Q: What surface of the target does this nanobody cover?

A: The target is a thioredoxin from Entomospira. The nanobody lies along an exposed β-strand and reaches the helices on either side, covering a mix of hydrophobic side chains, charged groups and open backbone. Every structure and outcome here comes from prediction, and none from measurement.

Q: The target sequence is: MVKHLTKETFQAAIDEDKLTMVDFWAEWCGPCRMLGPVLDDIAKTMSDKVSVCKVNTDLEQELAMRYNISSIPCVIYFRKGEALRASLGFKPKENFVKEIDELLGK

The starting nanobody is: QVQLQESGGGLVQAGGSLRLSCAASGSISSFDRLGWYRQAPGKQRELVAVILDELTIYADSVKGRFTISRDNAKNTVYLQMDSLRPEDTAVYYCNAGSFRKRDSRYWGQGTQVTVSS

Co-folded model of the target and the binder:
């Protein structure tokens, strides 16, 4: 299940030991809407490997500024509070699966 | 194995500037994570700036004052530090890594930056 984060819930989510991917998006962003189903599928089929979260940049402007988000969609991978990798723009599921597996050491 | 060596640290008065360099013994073009961390006495090491492929992230305390950059041809990562403050005093460490290579996190030995008021 994809979690929607706010500035109040964000830090706890990224501090987990489990790999967490956070999609920075906005309602007006066409490619962001195309990415939604891809992330929903990952959240459903890879729940043992990764937590899938989203941050609405219009509602969470402080978080977008904190991570210097200038282009969306932007997916940032976190583990134990550390930003590990970013993936910009729309990408098919296969790209994210590869990134997830590589970050997990597979 | 890549080795990282920081340089450019030193003593500077508040308001001054320094440019740190991190020279790699091998190619940095294959690394998708290049960053600077710092550790003040008695504190934990903290992120200063990191390049994650196309994204650059800065700690809030340095945003607008510091700029991280890379020069792949010279295998070097830079940290331009402007408007320095006494609280920027720390040992600065370079870090590089790749998610495409197992256990590819590399650290430099550190360079001291001291900012006097």
């Amino acid at each position: 299940m994809v979690k929607h984060l706010t500035k109040e819930t964000f830090q706890a989510a990224i501090d987990e030991d489990k790999l967490t991917m956070v999609d920075f998006w906005a309602e007006w962003c066409g490619p962001c809407r195309m990415l939604g189903p891809v992330l929903d599928d990952i959240a459903k089929t890879m729940s043992d490997k990764v937590s899938v979260c989203k941050v609405n940049t219009d509602l969470e402007q402080e978080l977008a500024m904190r991570y210097n988000i200038s282009s969306i969609p932007c997916v940032i991978y976190f583990r134990k509070g550390e930003a590990l990798r970013a993936s910009l723009g729309f990408k098919p599921k296969e790209n994210f699966v590869k990134e997830i597996d590589e970050l997990l050491g597979k | 194995q890549v080795q990282l060596q920081e340089s450019g640290g030193g003593l500077v008065q508040a308001g001054g500037s320094l440019r740190l360099s991190c020279a790699a013994s091998g190619s940095i073009s294959s690394f998708d994570r290049l960053g600077w961390y710092r550790q003040a006495p008695g504190k934990q090491r903290e992120l200063v700036a990191v390049i994650l492929d196309e994204l650059t992230i800065y700690a809030d305390s340095v945003k607008g004052r510091f700029t991280i950059s890379r020069d792949n041809a010279k295998n070097t990562v830079y940290l331009q530090m402007d408007s320095l403050r006494p609280e920027d005093t720390a040992v600065y460490y370079c870090n590089a890594g790749s998610f495409r290579k197992r256990d590819s996190r590399y650290w430099g030995q550190g360079t001291q930056v001291t900012v006097s008021s």

Numbering runs sequentially along each chain, with no antibody scheme. How do the two meet at first?

A: The binder's CDR2 rests against target Y67, I76 and the strand from A83 to L88. Binder R33 and R105 form salt bridges with target E82, while binder D32 and D53 pair with target R85. In CDR3, F99 lies against target R85 and L103. Every mutation is in the binder, and each mutant is compared with the baseline, the best design so far.

Q: If the R105→Y mutant were built, would it be expected to beat the baseline?

A: Probably not; it would fall short. R105, in CDR3, forms a salt bridge with target E82. Tyrosine replaces that charge with a bulky ring, which may fit poorly there, though the mutant has no reliable pose to confirm it.

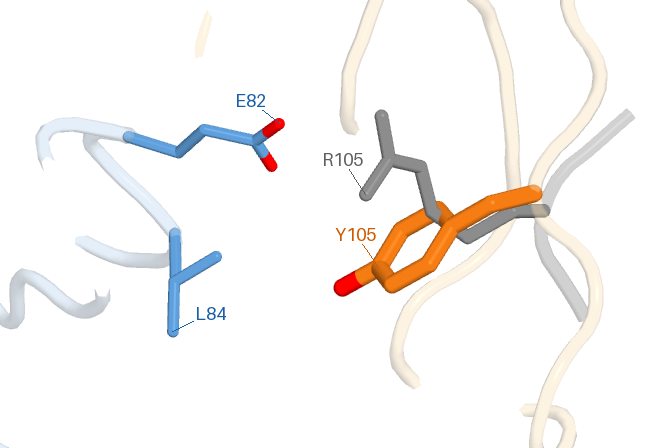
R105→Y near target E82 and L84, with the old side chain gray, the new one orange and target residues blue. Dashes in these pictures mark polar contacts in a single prediction; the text counts only contacts that most of the models share.

Q: After F99→D, is the binder predicted to attach better than before?

A: No, less well, and its placement becomes uncertain. The F99 ring covers target L103 and part of R85. Aspartate offers little hydrophobic surface and would bring a negative charge near the target's E99 and E102, both plausible costs.

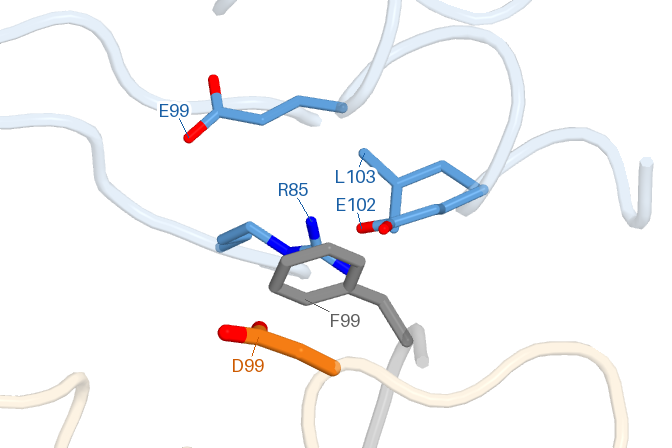
F99→D beside target R85, E99, E102 and L103.

Q: In the model, does Y58→K/R100→L tighten or loosen the complex?

A: It loosens it, leaving no dependable pose. Y58 in CDR2 only grazes target R66, where lysine would add a like charge. R100 in CDR3 sits near the positive target R85 but pairs with E102, which leucine cannot do. Either mutation could be responsible.

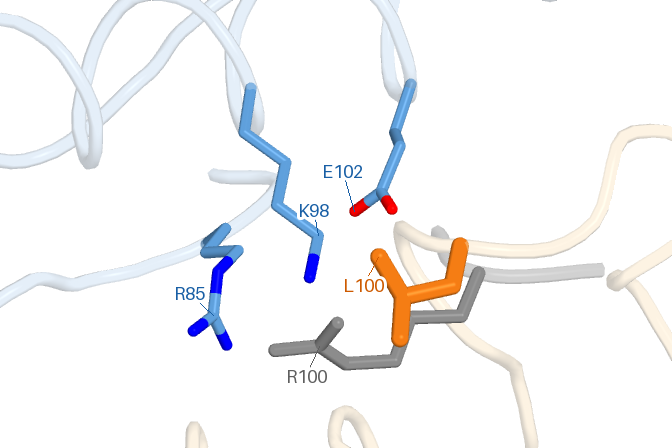
R100→L, with the mutant laid onto the baseline's pose, near target R85, K98 and E102.

Q: Is the T56→H mutant predicted to be a stronger binder or a weaker one?

A: A weaker one. T56, in CDR2, makes a backbone hydrogen bond to target N68. Histidine has the same backbone, so its larger ring may be hard to accommodate, but the mutant's position is too uncertain to tell.

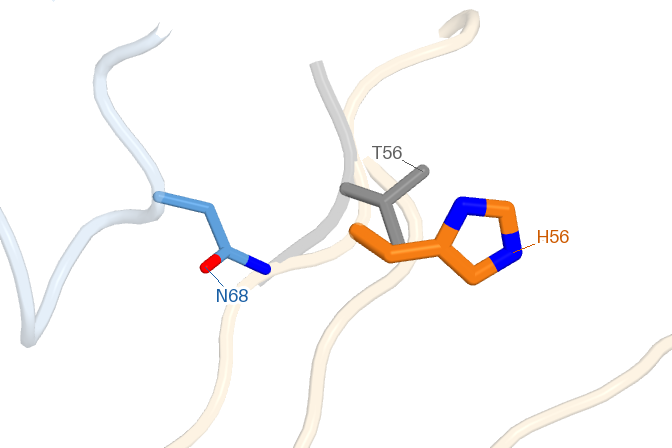
T56→H next to target N68.

Q: Would a D32→N mutant be expected to outdo the baseline?

A: Most likely, yes, and by a wide margin. This CDR1 residue trades its salt bridge with target R85 for a hydrogen bond to the backbone of target L84. Binder D53 gains contact with target R85 and a hydrogen bond to the A86 backbone, and binder L55 reaches target C74. Unlike aspartate, asparagine can donate a hydrogen bond, which may seat the binder better along the strand. D32→N enters the baseline.

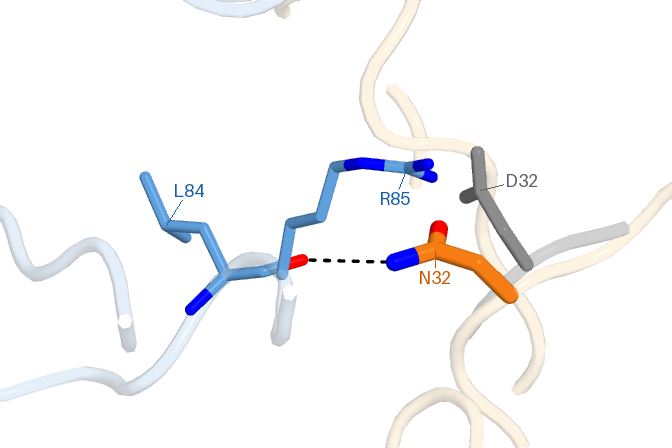
D32→N beside target L84 and R85.

Q: Does the binder attach better in the prediction after I57→P?

A: No, it attaches less well. This CDR2 position rests against target Y67 as either isoleucine or proline, so the contacts do not explain the drop.

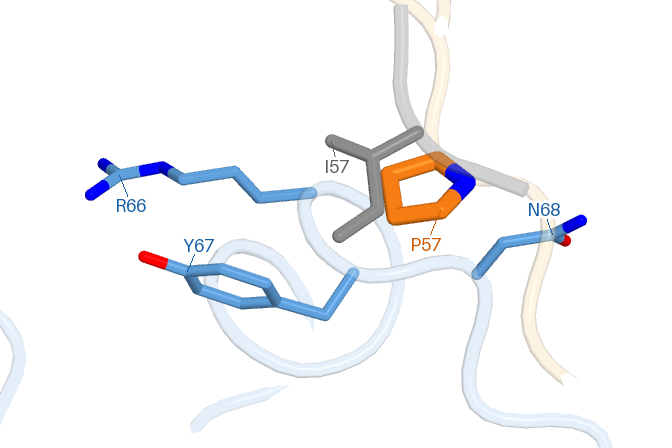
I57→P near target R66, Y67 and N68.

Q: Does E54→R tighten or loosen the modelled complex?

A: Neither; it is about the same. Both side chains lie against target L88 from CDR2, presumably through their hydrocarbon stems, so reversing the charge matters little here. The baseline keeps E54.

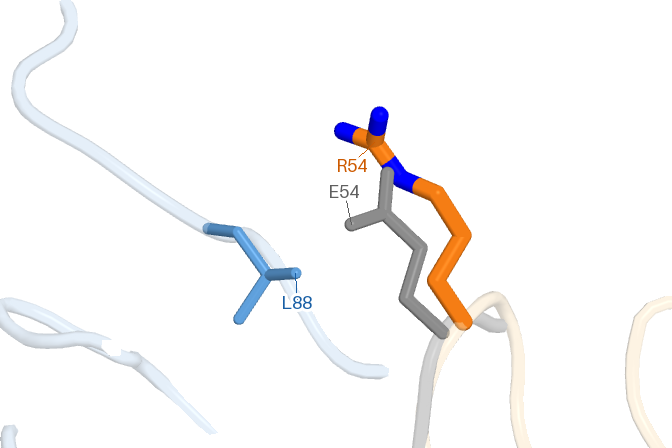
E54→R next to target L88.

Q: Which better describes the R105→S mutant in the prediction, stronger or weaker than the baseline?

A: Much stronger. The salt bridge with target E82 becomes a hydrogen bond from serine. Binder R33 gains a hydrogen bond to the target's L84 backbone, and framework Y37 settles against target E82 and bonds to the A83 backbone. Binder L55 leaves target C74, and binder T56 loses its bond to target N68. A small polar residue may let the neighbors close in as arginine and tyrosine do not. R105→S joins D32→N in the baseline.

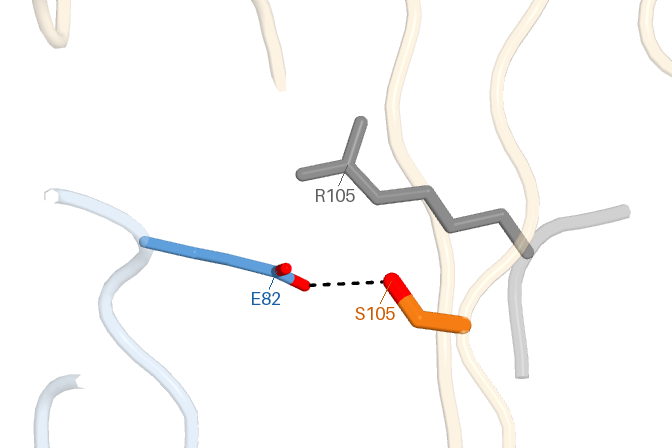
R105→S beside target E82.

Q: If K101→T were built, should it bind better than the baseline?

A: Probably not; it is predicted to fall far short. K101 in CDR3 only brushes target E102 and K106, and threonine makes no lasting contact. Yet binder D53 loses its salt bridge with target R85, and binder D103 its backbone bond with target E102. The effect looks indirect, perhaps through the loop's shape.

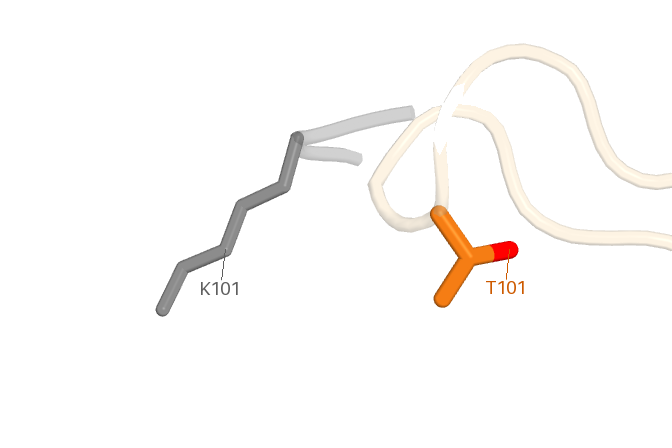
K101→T, with the old binder laid onto the new pose and no target residue close enough to draw.

Q: After L52→F, is attachment predicted to improve?

A: No, it is far poorer, and the model cannot place the binder with confidence. L52 in CDR2 lies along target A83, L84, R85 and A86. That fit is probably too snug for a rigid aromatic ring.

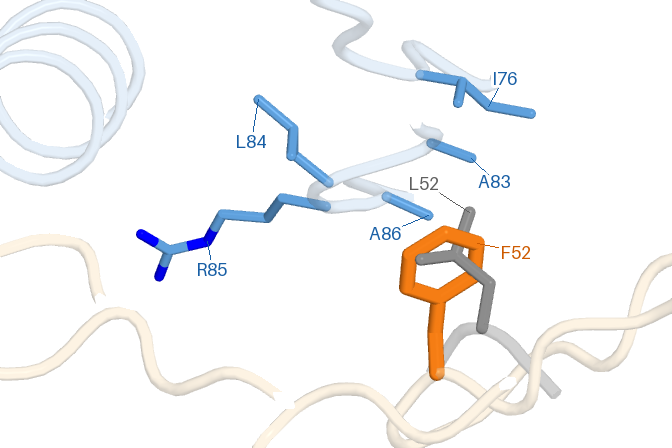
L52→F among target I76, A83, L84, R85 and A86.

Q: What does D103→G do to the computed complex, tighten it or loosen it?

A: It loosens it greatly. In the baseline, D103 in CDR3 forms a salt bridge with target R79, bonds backbone to backbone with E102 and touches L103. Glycine keeps only a faint contact with R79. Binder R33 also loses its bonds to target E82 and L84. Binder T56 and R100 regain links to target N68 and E102, evidently without making up the loss.

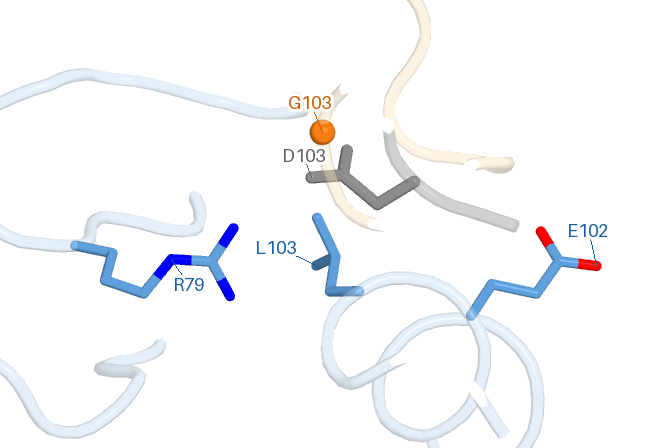
D103→G near target R79, E102 and L103.

Q: Does T56→G make a stronger or a weaker binder in the model?

A: A much weaker one. T56 now only skims target N68, and glycine restores the backbone hydrogen bond there. However, binder R33 comes away from target L84, and binder Y37 no longer rests on target E82. With histidine also faring poorly, threonine's compact, branched shape may be what holds CDR2 in a useful conformation.

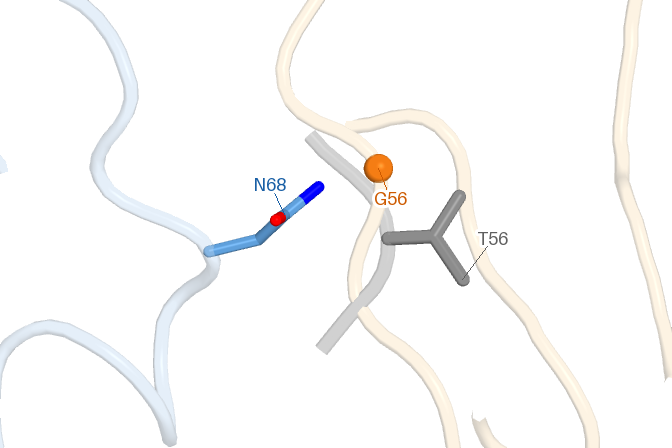
T56→G next to target N68.

Q: Would a D53→N mutant be expected to surpass the baseline?

A: Probably not; it would fall well short. D53 in CDR2 touches target R85 and A86, forming a salt bridge with the first and a hydrogen bond to the backbone of the second. The mutant has no trustworthy pose. Asparagine is nearly the same size, so the charge is probably what matters, unlike at binder position 32.

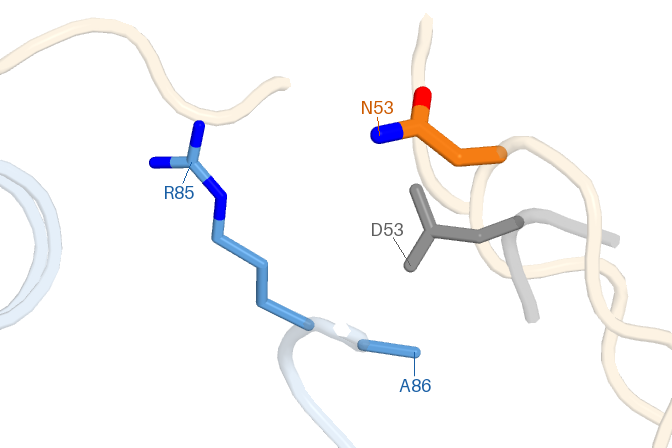
D53→N beside target R85 and A86.

Q: With E54→R/I57→P, is the binder predicted to attach better than before?

A: Yes, it attaches better. R54 still lies against target L88 and P57 against target Y67, while binder T56, between them, regains its backbone bond to target N68. Neither mutation helps alone in the earlier baseline, which lacks S105, so the gain may depend on the pairing, on that serine, or on both. The two mutations are carried forward.

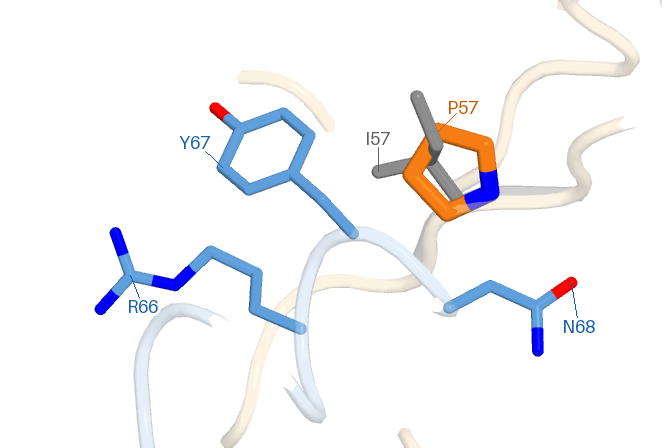
I57→P, from the E54→R/I57→P mutant, near target R66, Y67 and N68.

Q: In the model, is the complex tighter or looser with N95→T?

A: It is looser. N95, at the base of CDR3, touches target E82 and hydrogen-bonds to it. Threonine hardly makes contact, probably because its hydroxyl cannot reach as far as the amide.

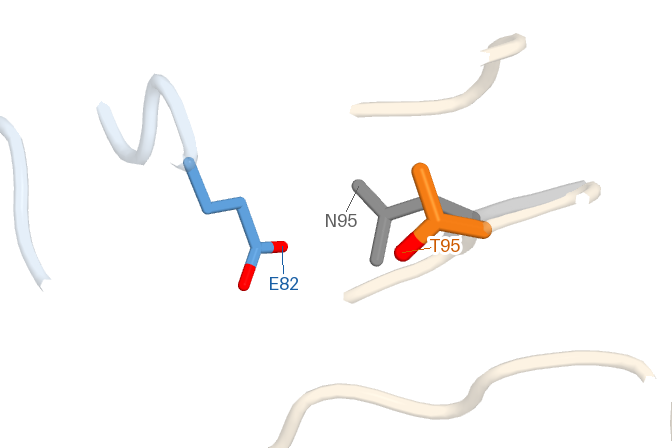
N95→T beside target E82.

Q: Is the L55→V mutant predicted to be stronger or weaker than the baseline?

A: Far weaker. L55 in CDR2 reaches target I76 and A86, whereas the shorter valine misses I76 and touches A86 and L88. Binder N32 loses its bond to target L84, and the salt bridges from binder R33 and D53 break. Leucine's reach seems to position the wider interface.

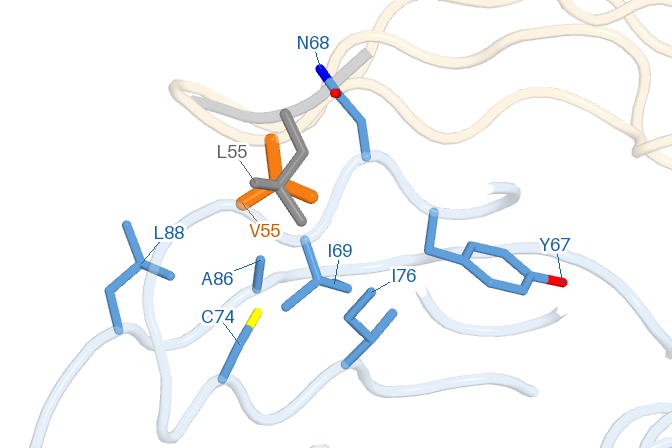
L55→V among target Y67, N68, I69, C74, I76, A86 and L88.

Q: And would L55→F be expected to beat the baseline?

A: Probably not; it would trail by a long way. The ring keeps target I76 and A86 and adds C74, while binder D60 and K63 gain contacts with target M65 and N68. But binder N32 and R33 lose their bonds to the target's L84 backbone, and binder D53 its salt bridge. Both a larger and a smaller side chain appear to shift the binder on the strand.

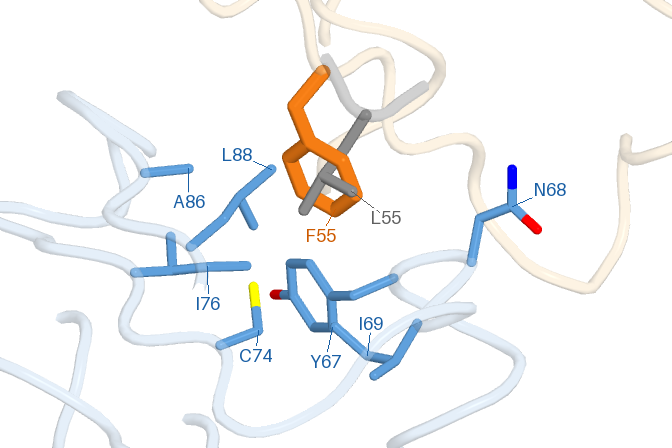
L55→F among target Y67, N68, I69, C74, I76, A86 and L88.

Q: Does the prediction show better attachment after D103→F?

A: No, much worse, with no well-defined pose. Phenylalanine cannot replace the aspartate's salt bridge with target R79. Since glycine fares badly too, the missing carboxylate is a likelier explanation than size alone.

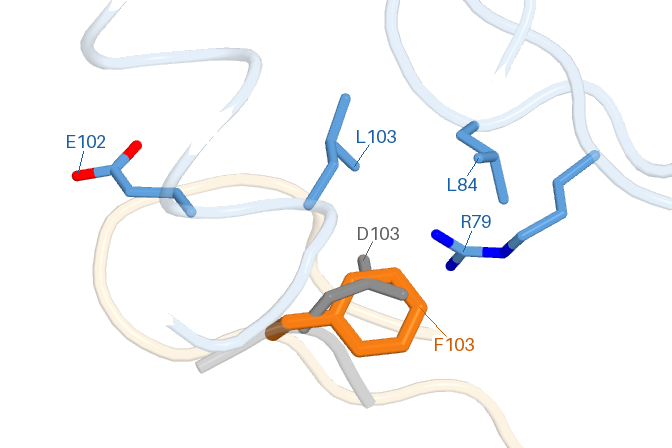
D103→F, with the mutant laid onto the baseline's pose, near target R79, L84, E102 and L103.

Q: Does F99→A tighten or loosen the predicted complex?

A: It loosens it sharply. F99 lies against target R85, E102 and L103, but the mutant adopts a different pose, with A99 against target Y67. Together with the aspartate result, this suggests that the ring anchors CDR3 between the strand and the C-terminal helix.

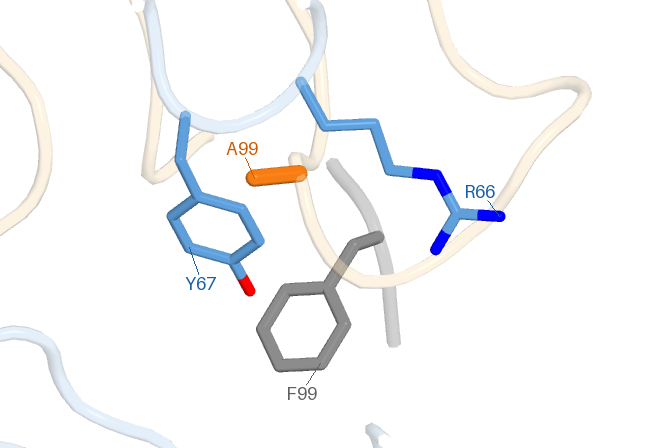
F99→A, with the old binder laid onto the new pose, near target R66 and Y67.

Q: Which design comes out best overall?

A: The one carrying D32→N/E54→R/I57→P/R105→S. It is predicted to bind far better than the starting nanobody, and its modelled interface is confident.

Its sequence is: QVQLQESGGGLVQAGGSLRLSCAASGSISSFNRLGWYRQAPGKQRELVAVILDRLTPYADSVKGRFTISRDNAKNTVYLQMDSLRPEDTAVYYCNAGSFRKRDSSYWGQGTQVTVSS

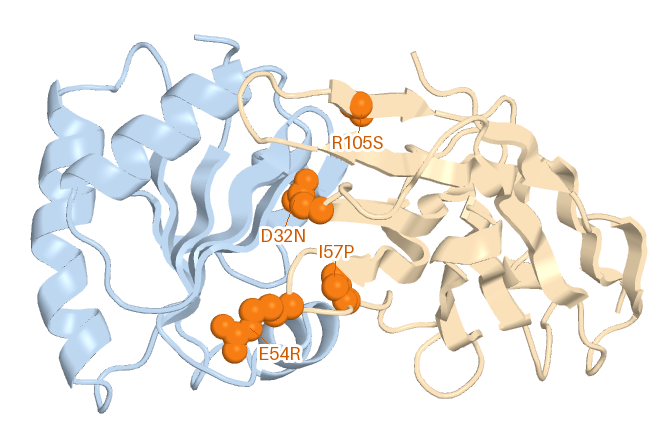
The final complex, with the target pale blue, the binder pale orange and the side chains that differ from the start as orange spheres.

Q: What does this target want from a binder?

A: The predictions favor a close fit along the target strand from E82 to A86, with binder N32, R33, Y37 and D53 hydrogen-bonding to its backbone. Target E82 is best met by binder R33, the amide of N95 and a small polar residue at 105. Target R85 and R79 favor aspartates at binder positions 53 and 103, while position 32 does better as a neutral amide.

For hydrophobic contact, they favor leucines at binder positions 52 and 55 and phenylalanine at 99. Binder T56 and K101 are worth keeping despite their light side-chain contacts, and R54 and P57 show a benefit only together, alongside S105. The models disfavor aromatic rings at binder positions 52, 55, 56, 103 and 105, smaller side chains at 55, 56 and 99, and removing the charge at 53 or 103. An added contact is a poor trade when it costs the bonds along the target strand.